A tryptophan on a helix of TusD, a sulfurtransferase complex subunit from Alcanivoracaceae, marks the site that our 64-residue helical minibinder is modelled to cover. Nothing here has been assayed: the structures and all effects on binding are predictions.

Target sequence: MQFSILVTAGPETAAAVTALHTTEALLRSPYSLFRVFFYGDGVHLANRLIHPGRDGEAVASRWQSLVKDNALPARVCVGAALRRGVTDDTEGQRAGLKGNNLAEGFQLVGLGEWVEAARHSDRVLHFG

Starting binder: PSNYEKAEALFEEYKQVKEEAGTDDGEFFIDLYDAVEAAGLDDEQLEKVIENLEWLIRKAREAQ

This is the structural model for those sequences.
């Protein structure tokens, strides 16, 4: 059984934590993970410059470690990311921006990657 | 109704469920339907997308 995960909830939400725990459980299961797709405020989970504040949880940091350590198929909607100030060098330069903050292991893509997840997966789980 | 008409209706239903839960971004659901339409899926591929939308709606209603 193959799953994909859609995350539209940002780093200060319980839904982002639940998505993280569900993904971790999925990786320990016999089920496969086709794609993790980040849209809306969820794109902030791929921002390596996010600081949780004095009392905040490091949810984005935990997501970034999970993606990197497991080579997860992590895809971030390029439009949603750019609108929220999240970019790599390539897309940032095309948009006339300087710098980059996309965490290692995440890839900026179009919504076609969500469509692929929706048609290839037996189930899509949505957090947000 | 065609599978595209079914998918469009399901995206609208999903949008409504998420709005009732207070977690909706209406722009998101418009963007997603546009992406499905632009992908040029055949009926079998679109039936898979429809199945996943129906599942997502059911899980969202259960969470309320």
């Amino acid at each position: 059984m193959q799953f994909s995960i859609l995350v539209t909830a940002g780093p200060e939400t319980a839904a982002a934590v639940t998505a993280l725990h569900t993904t971790e459980a999925l990786l320990r299961s016999p089920y496969s993970l086709f794609r993790v797709f980040f849209y809306g405020d969820g794109v902030h989970l791929a921002n390596r410059l996010i600081h949780p504040g004095r009392d905040g949880e490091a949810v984005a940091s935990r997501w970034q470690s999970l993606v990197k350590d497991n080579a997860l198929p992590a895809r971030v909607c390029v439009g949603a990311a750019l609108r929220r100030g999240v970019t790599d060098d390539t897309e940032g330069q095309r948009a006339g921006l300087k710098g980059n903050n996309l965490a290692e292991g995440f890839q900026l893509v179009g919504l076609g990657e969500w469509v692929e997840a929706a048609r290839h997966s037996d189930r899509v789980l949505h957090f947000g | 109704p065609s599978n595209y008409e079914k998918a469009e209706a399901l995206f609208e239903e999903y949008k409504q469920v998420k709005e009732e839960a207070g977690t909706d971004d209406g722009e998101f659901f418009i963007d997603l339907y546009d992406a499905v339409e632009a992908a040029g899926l055949d009926d079998e591929q679109l039936e898979k997308v429809i199945e996943n939308l129906e599942w997502l709606i059911r899980k969202a209603r259960e969470a309320q």

Each design is compared with its parent, the best design up to that point.

Problem. Is it true that Y14→R, in the binder's first helix, would leave binding unaffected?

Solution. No, predicted binding drops sharply. The parent's tyrosine hydrogen-bonds to target H126, whereas the arginine design finds no convincing placement. A flexible, charged chain may be a poor substitute for a ring that holds its hydroxyl in position.

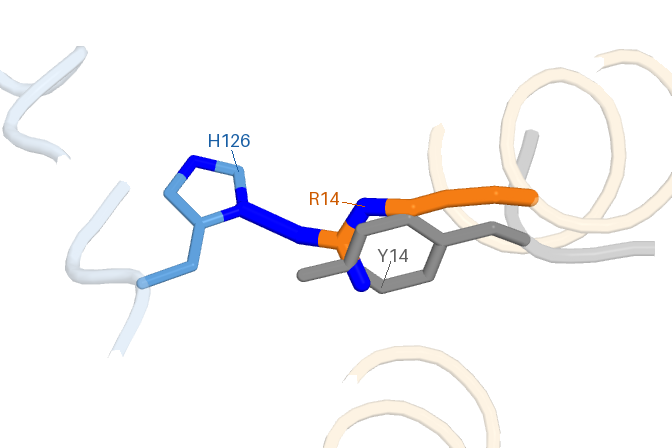
Y14→R beside target H126, with the old side chain gray, the new one orange and target residues blue. In every panel, a dashed line is a polar contact in that particular model; a bond that most other predictions lack is treated as absent in the text.

Problem. True or false: D31→L and A35→F in the second helix, with K48→N in the third, would boost affinity.

Solution. False; computed affinity falls steeply. In the parent, D31 hydrogen-bonds to target Y39, D31 and A35 touch target L111, and K48 lies against target R119 while forming a salt bridge with D122. The new complex is uncertain. Lost polar partners or added bulk could be responsible, but this design cannot separate them.

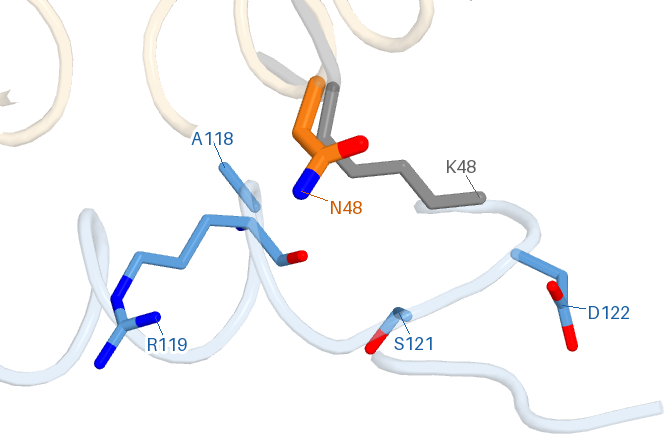
K48→N, overlaid on the parent's pose, with target A118, R119, S121 and D122.

Problem. Is binding diminished by V36→A, in the second helix?

Solution. Yes, it is predicted to be diminished. V36 rests against target V115, and the alanine design has no dependable pose. Alanine is probably too short to maintain that hydrophobic contact.

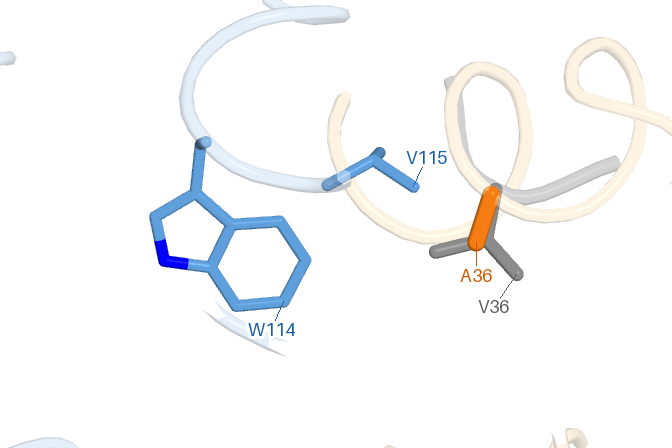
V36→A near target W114 and V115.

Problem. Would Y14→Q make the binder better?

Solution. Probably not; it looks far worse, and its position on the target is unresolved. Glutamine can form hydrogen bonds, as arginine can, so the contact with target H126 seems to depend on tyrosine's reach or ring as well.

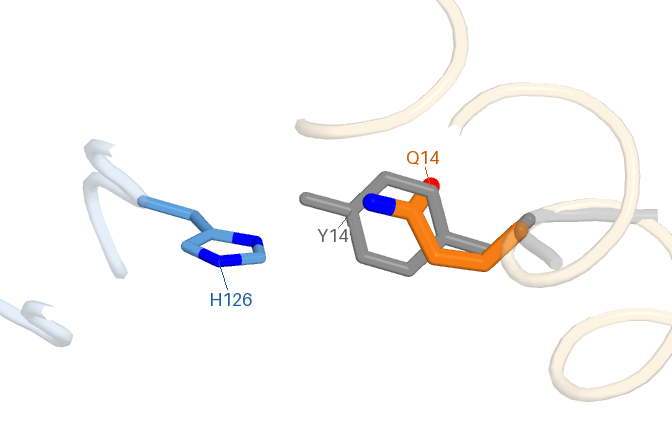
Y14→Q, superimposed on the parent's pose, beside target H126.

Problem. Is it true that N52→V, in the third helix, would leave binding unaffected?

Solution. No, modelled binding drops greatly. N52 hydrogen-bonds to the target backbone at A118, S121 and V124, and nestles against R123 and V124. The valine design cannot be placed reliably, plausibly because its side chain offers that backbone neither a donor nor an acceptor.

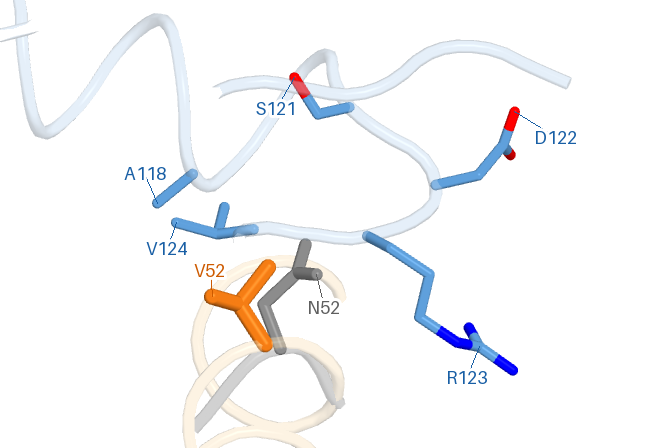
N52→V, laid onto the parent's pose, with target A118, S121, R123 and V124.

Problem. True or false: L41→F, in the loop between the second and third helices, would raise affinity.

Solution. False; expected affinity goes far down. L41 touches target V115, and with phenylalanine no clear binding arrangement emerges. Both residues are hydrophobic, so the difficulty may be the ring's size and flat shape.

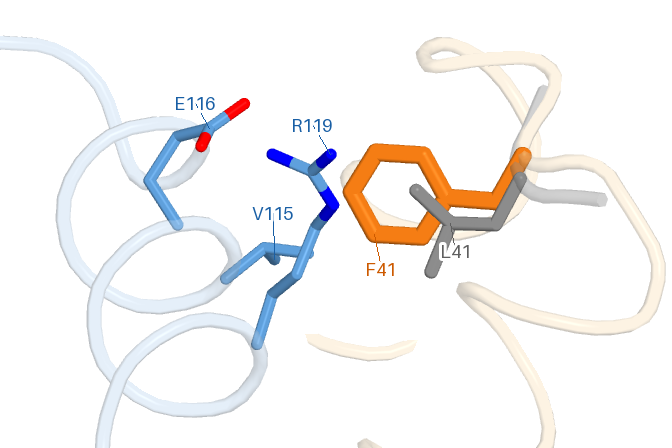
L41→F near target V115, E116 and R119.

Problem. Is binding diminished by F28→L, in the second helix?

Solution. No; it is greatly enhanced in the prediction, and this design becomes the parent. F28 contacts target L6, T8 and Y39, while leucine keeps T8 and Y39. Nearby, binder D31 gains packing against target Y39, and binder L32 loses contact with target L111. The smaller residue may let the helix settle more comfortably, though the contacts alone do not explain so large a gain.

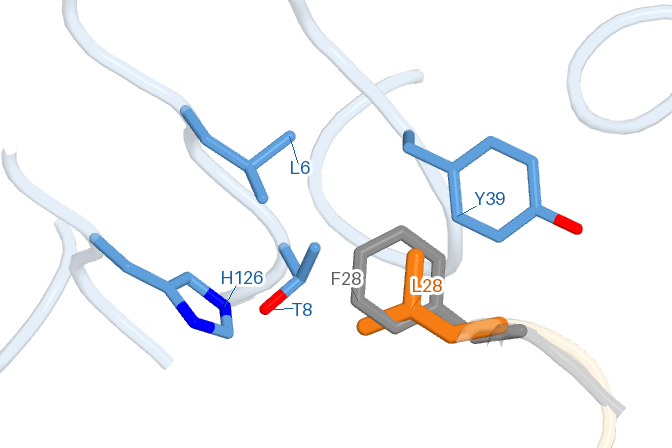
F28→L among target L6, T8, Y39 and H126.

Problem. Would V36→W improve the binder?

Solution. Probably not; it looks much worse. Valine's fit against target V115 gives way to an ill-defined complex. Taken with the alanine design, this suggests a space suited to valine, which alanine underfills and tryptophan crowds.

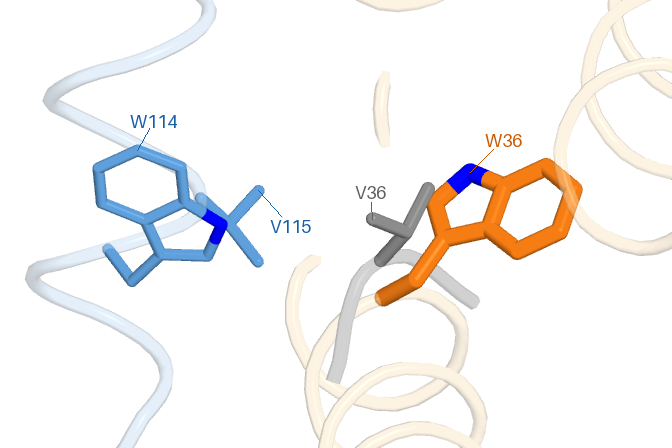
V36→W beside target W114 and V115.

Problem. Is it true that Q45→Y, in the third helix, would make no difference to binding?

Solution. No, computed binding weakens severely. Q45 lies along target R119, but the tyrosine design yields no trustworthy pose. Aromatic rings often pair well with arginine; perhaps there is room here only for something slimmer.

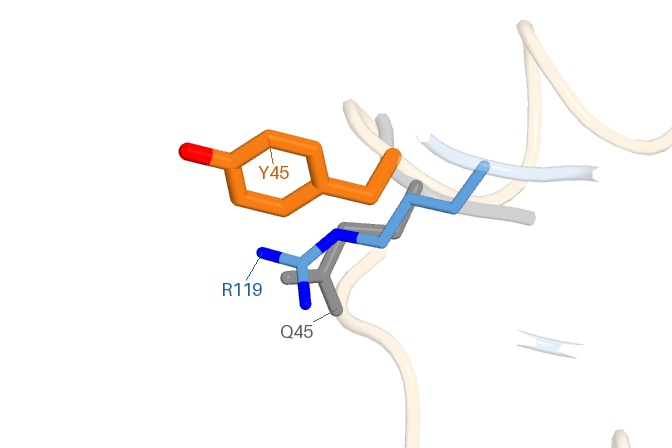
Q45→Y next to target R119.

Problem. True or false: A35→M would boost affinity for the target.

Solution. False; predicted affinity plunges. A35 meets target L111 with just a methyl group, and the methionine design has no settled placement. The helix probably passes too close to allow a long side chain. That could also apply to the earlier A35→F, which was never tried alone.

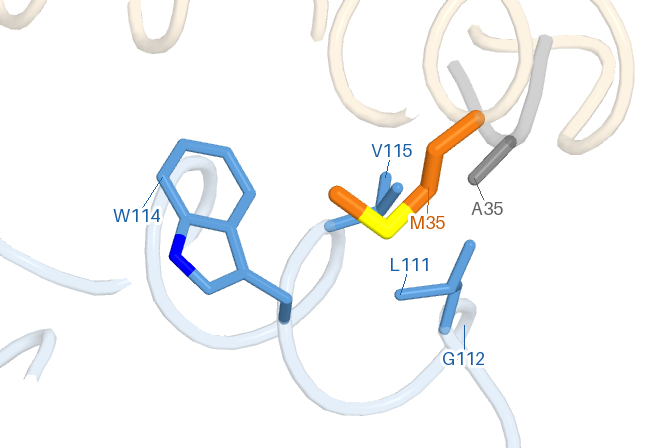
A35→M with target L111, G112, W114 and V115.

Problem. Is binding diminished by V49→K, in the third helix?

Solution. Yes, modelled binding is heavily diminished. V49 sits against target A118 and R119; how the lysine design would sit is unclear. A long, positive side chain probably suits neither the close packing nor the neighbouring arginine.

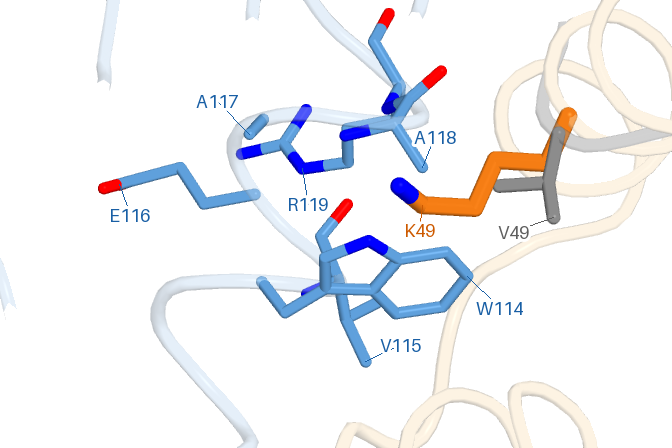
V49→K, overlaid on the parent's pose, along target W114 through R119.

Problem. Would N52→D make a better binder?

Solution. Probably not; it looks far worse, with no credible bound arrangement. Aspartate keeps asparagine's shape but adds a charge and cannot donate hydrogen bonds to backbone carbonyls. Like valine, it lacks the amide that the target backbone at A118, S121 and V124 appears to need.

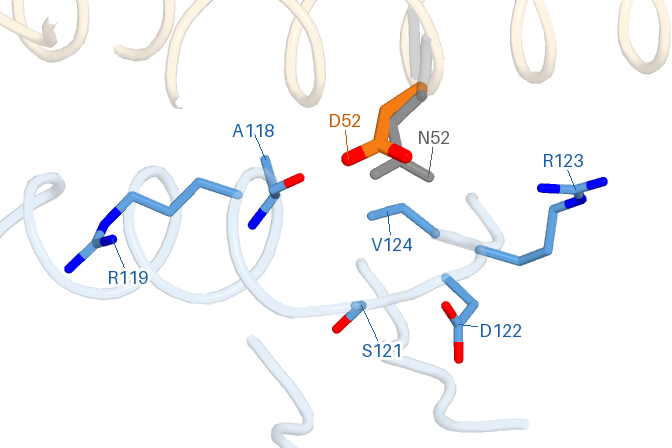
N52→D, superimposed on the parent's pose, with target A118, R119 and S121 through V124.

Problem. Is it true that L56→M, in the third helix, would leave binding unchanged?

Solution. No, predicted binding rises, and the mutation is carried forward. In the parent, L56 touches V124 and L125 on a target strand. Methionine keeps V124 and exchanges L125 for H126. Its longer, unbranched chain may follow the strand's surface more easily.

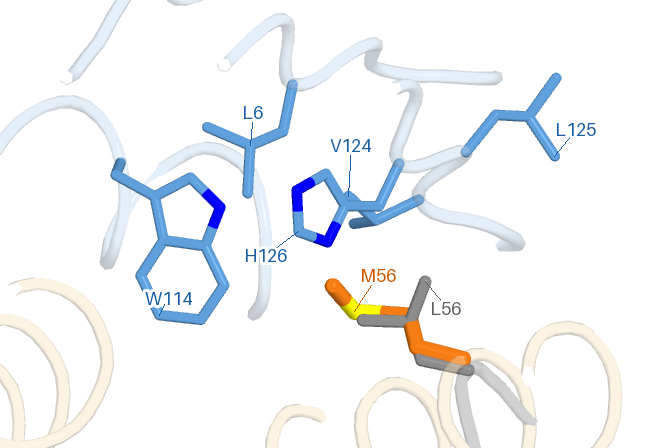
L56→M among target L6, W114, V124, L125 and H126.

Problem. True or false: K48→M would increase affinity.

Solution. False; computed affinity goes down. Methionine preserves lysine's packing against target R119 but gives up the salt bridge to D122. Since the packing survives, the missing charge is the likely cause.

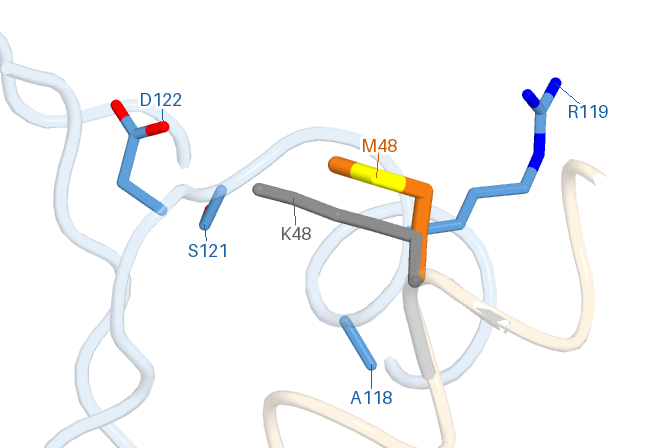
K48→M near target A118, R119, S121 and D122.

Problem. Is binding diminished when I30→E, Y33→M and A39→Y are made together in the second helix?

Solution. No; it is predicted to be enhanced, and all three pass into the new parent. Binder A39 only grazes target V115, whereas the tyrosine spreads over G112, V115 and E116. Binder V36 also regains a contact with V115 that had lapsed in the parent. Positions 30 and 33 make no consistent target contact before or after. The tyrosine is a tempting explanation, but no design isolates it.

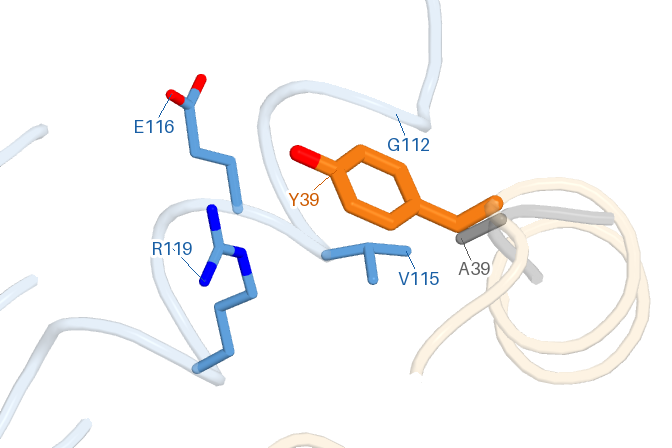
Binder A39→Y with target G112, V115, E116 and R119.

Problem. Would V49→D make the binder better?

Solution. Probably not; it looks much worse. Valine's packing against target A118 and R119 is replaced by an uncertain pose, even though aspartate could in principle pair with arginine. With both charges disfavored, this position seems to call for a compact, nonpolar residue.

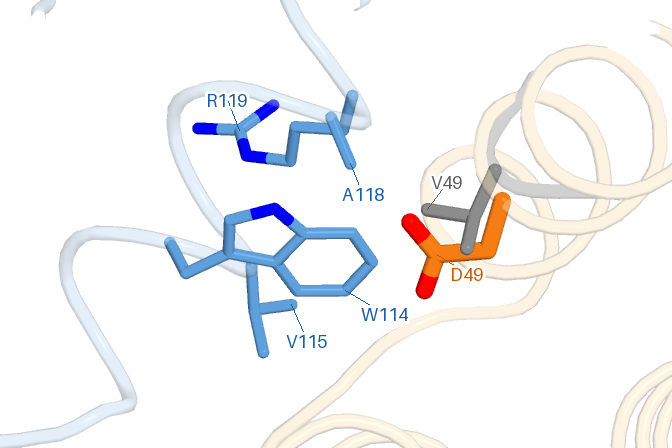
V49→D, laid onto the parent's pose, with target W114, V115, A118 and R119.

The best design of the series carries F28→L, I30→E, Y33→M, A39→Y and L56→M. It ranks far above the start in predicted binding, and its interface is modelled with confidence.

Final binder: PSNYEKAEALFEEYKQVKEEAGTDDGELFEDLMDAVEAYGLDDEQLEKVIENLEWMIRKAREAQ

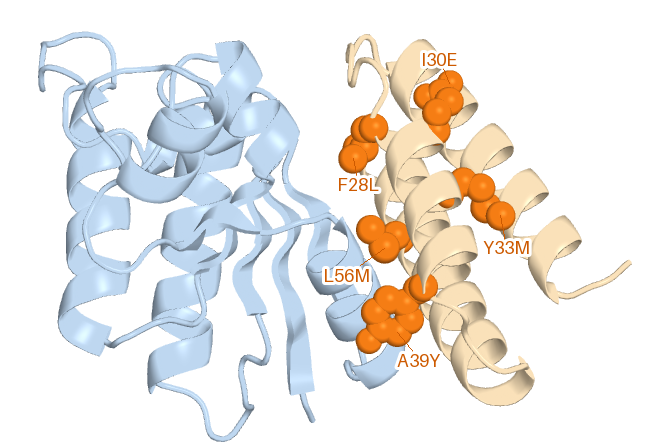
The final complex, with the target pale blue, the binder pale orange and side chains that differ from the start shown as orange spheres.

What, then, does TusD want from a binder? The predictions favor a closely fitted, largely hydrophobic face against its helix: binder F11, L32 and M56 on target W114, a small A35 against L111, V36 and L41 on V115, and V49 against A118 and R119. They prefer leucine to phenylalanine at binder position 28 and methionine to leucine at 56, and they accommodate tyrosine at 39, at least alongside E30 and M33.

Around that face, they favor specific polar partners: the amide of binder N52 for the target backbone, Y14 for target H126, a positive K48 for D122 and a slim Q45 beside R119. The best design also keeps hydrogen bonds from binder D31 to target Y39 and from K18 to the backbone of G128, with W55 lying along the target strand, though none is tested alone. The predictions argue against bulky replacements at binder positions 35, 36, 41 and 45, against trimming V36, against either charge at 49, and against giving up the tyrosine at 14, the charge at 48 or the amide at 52.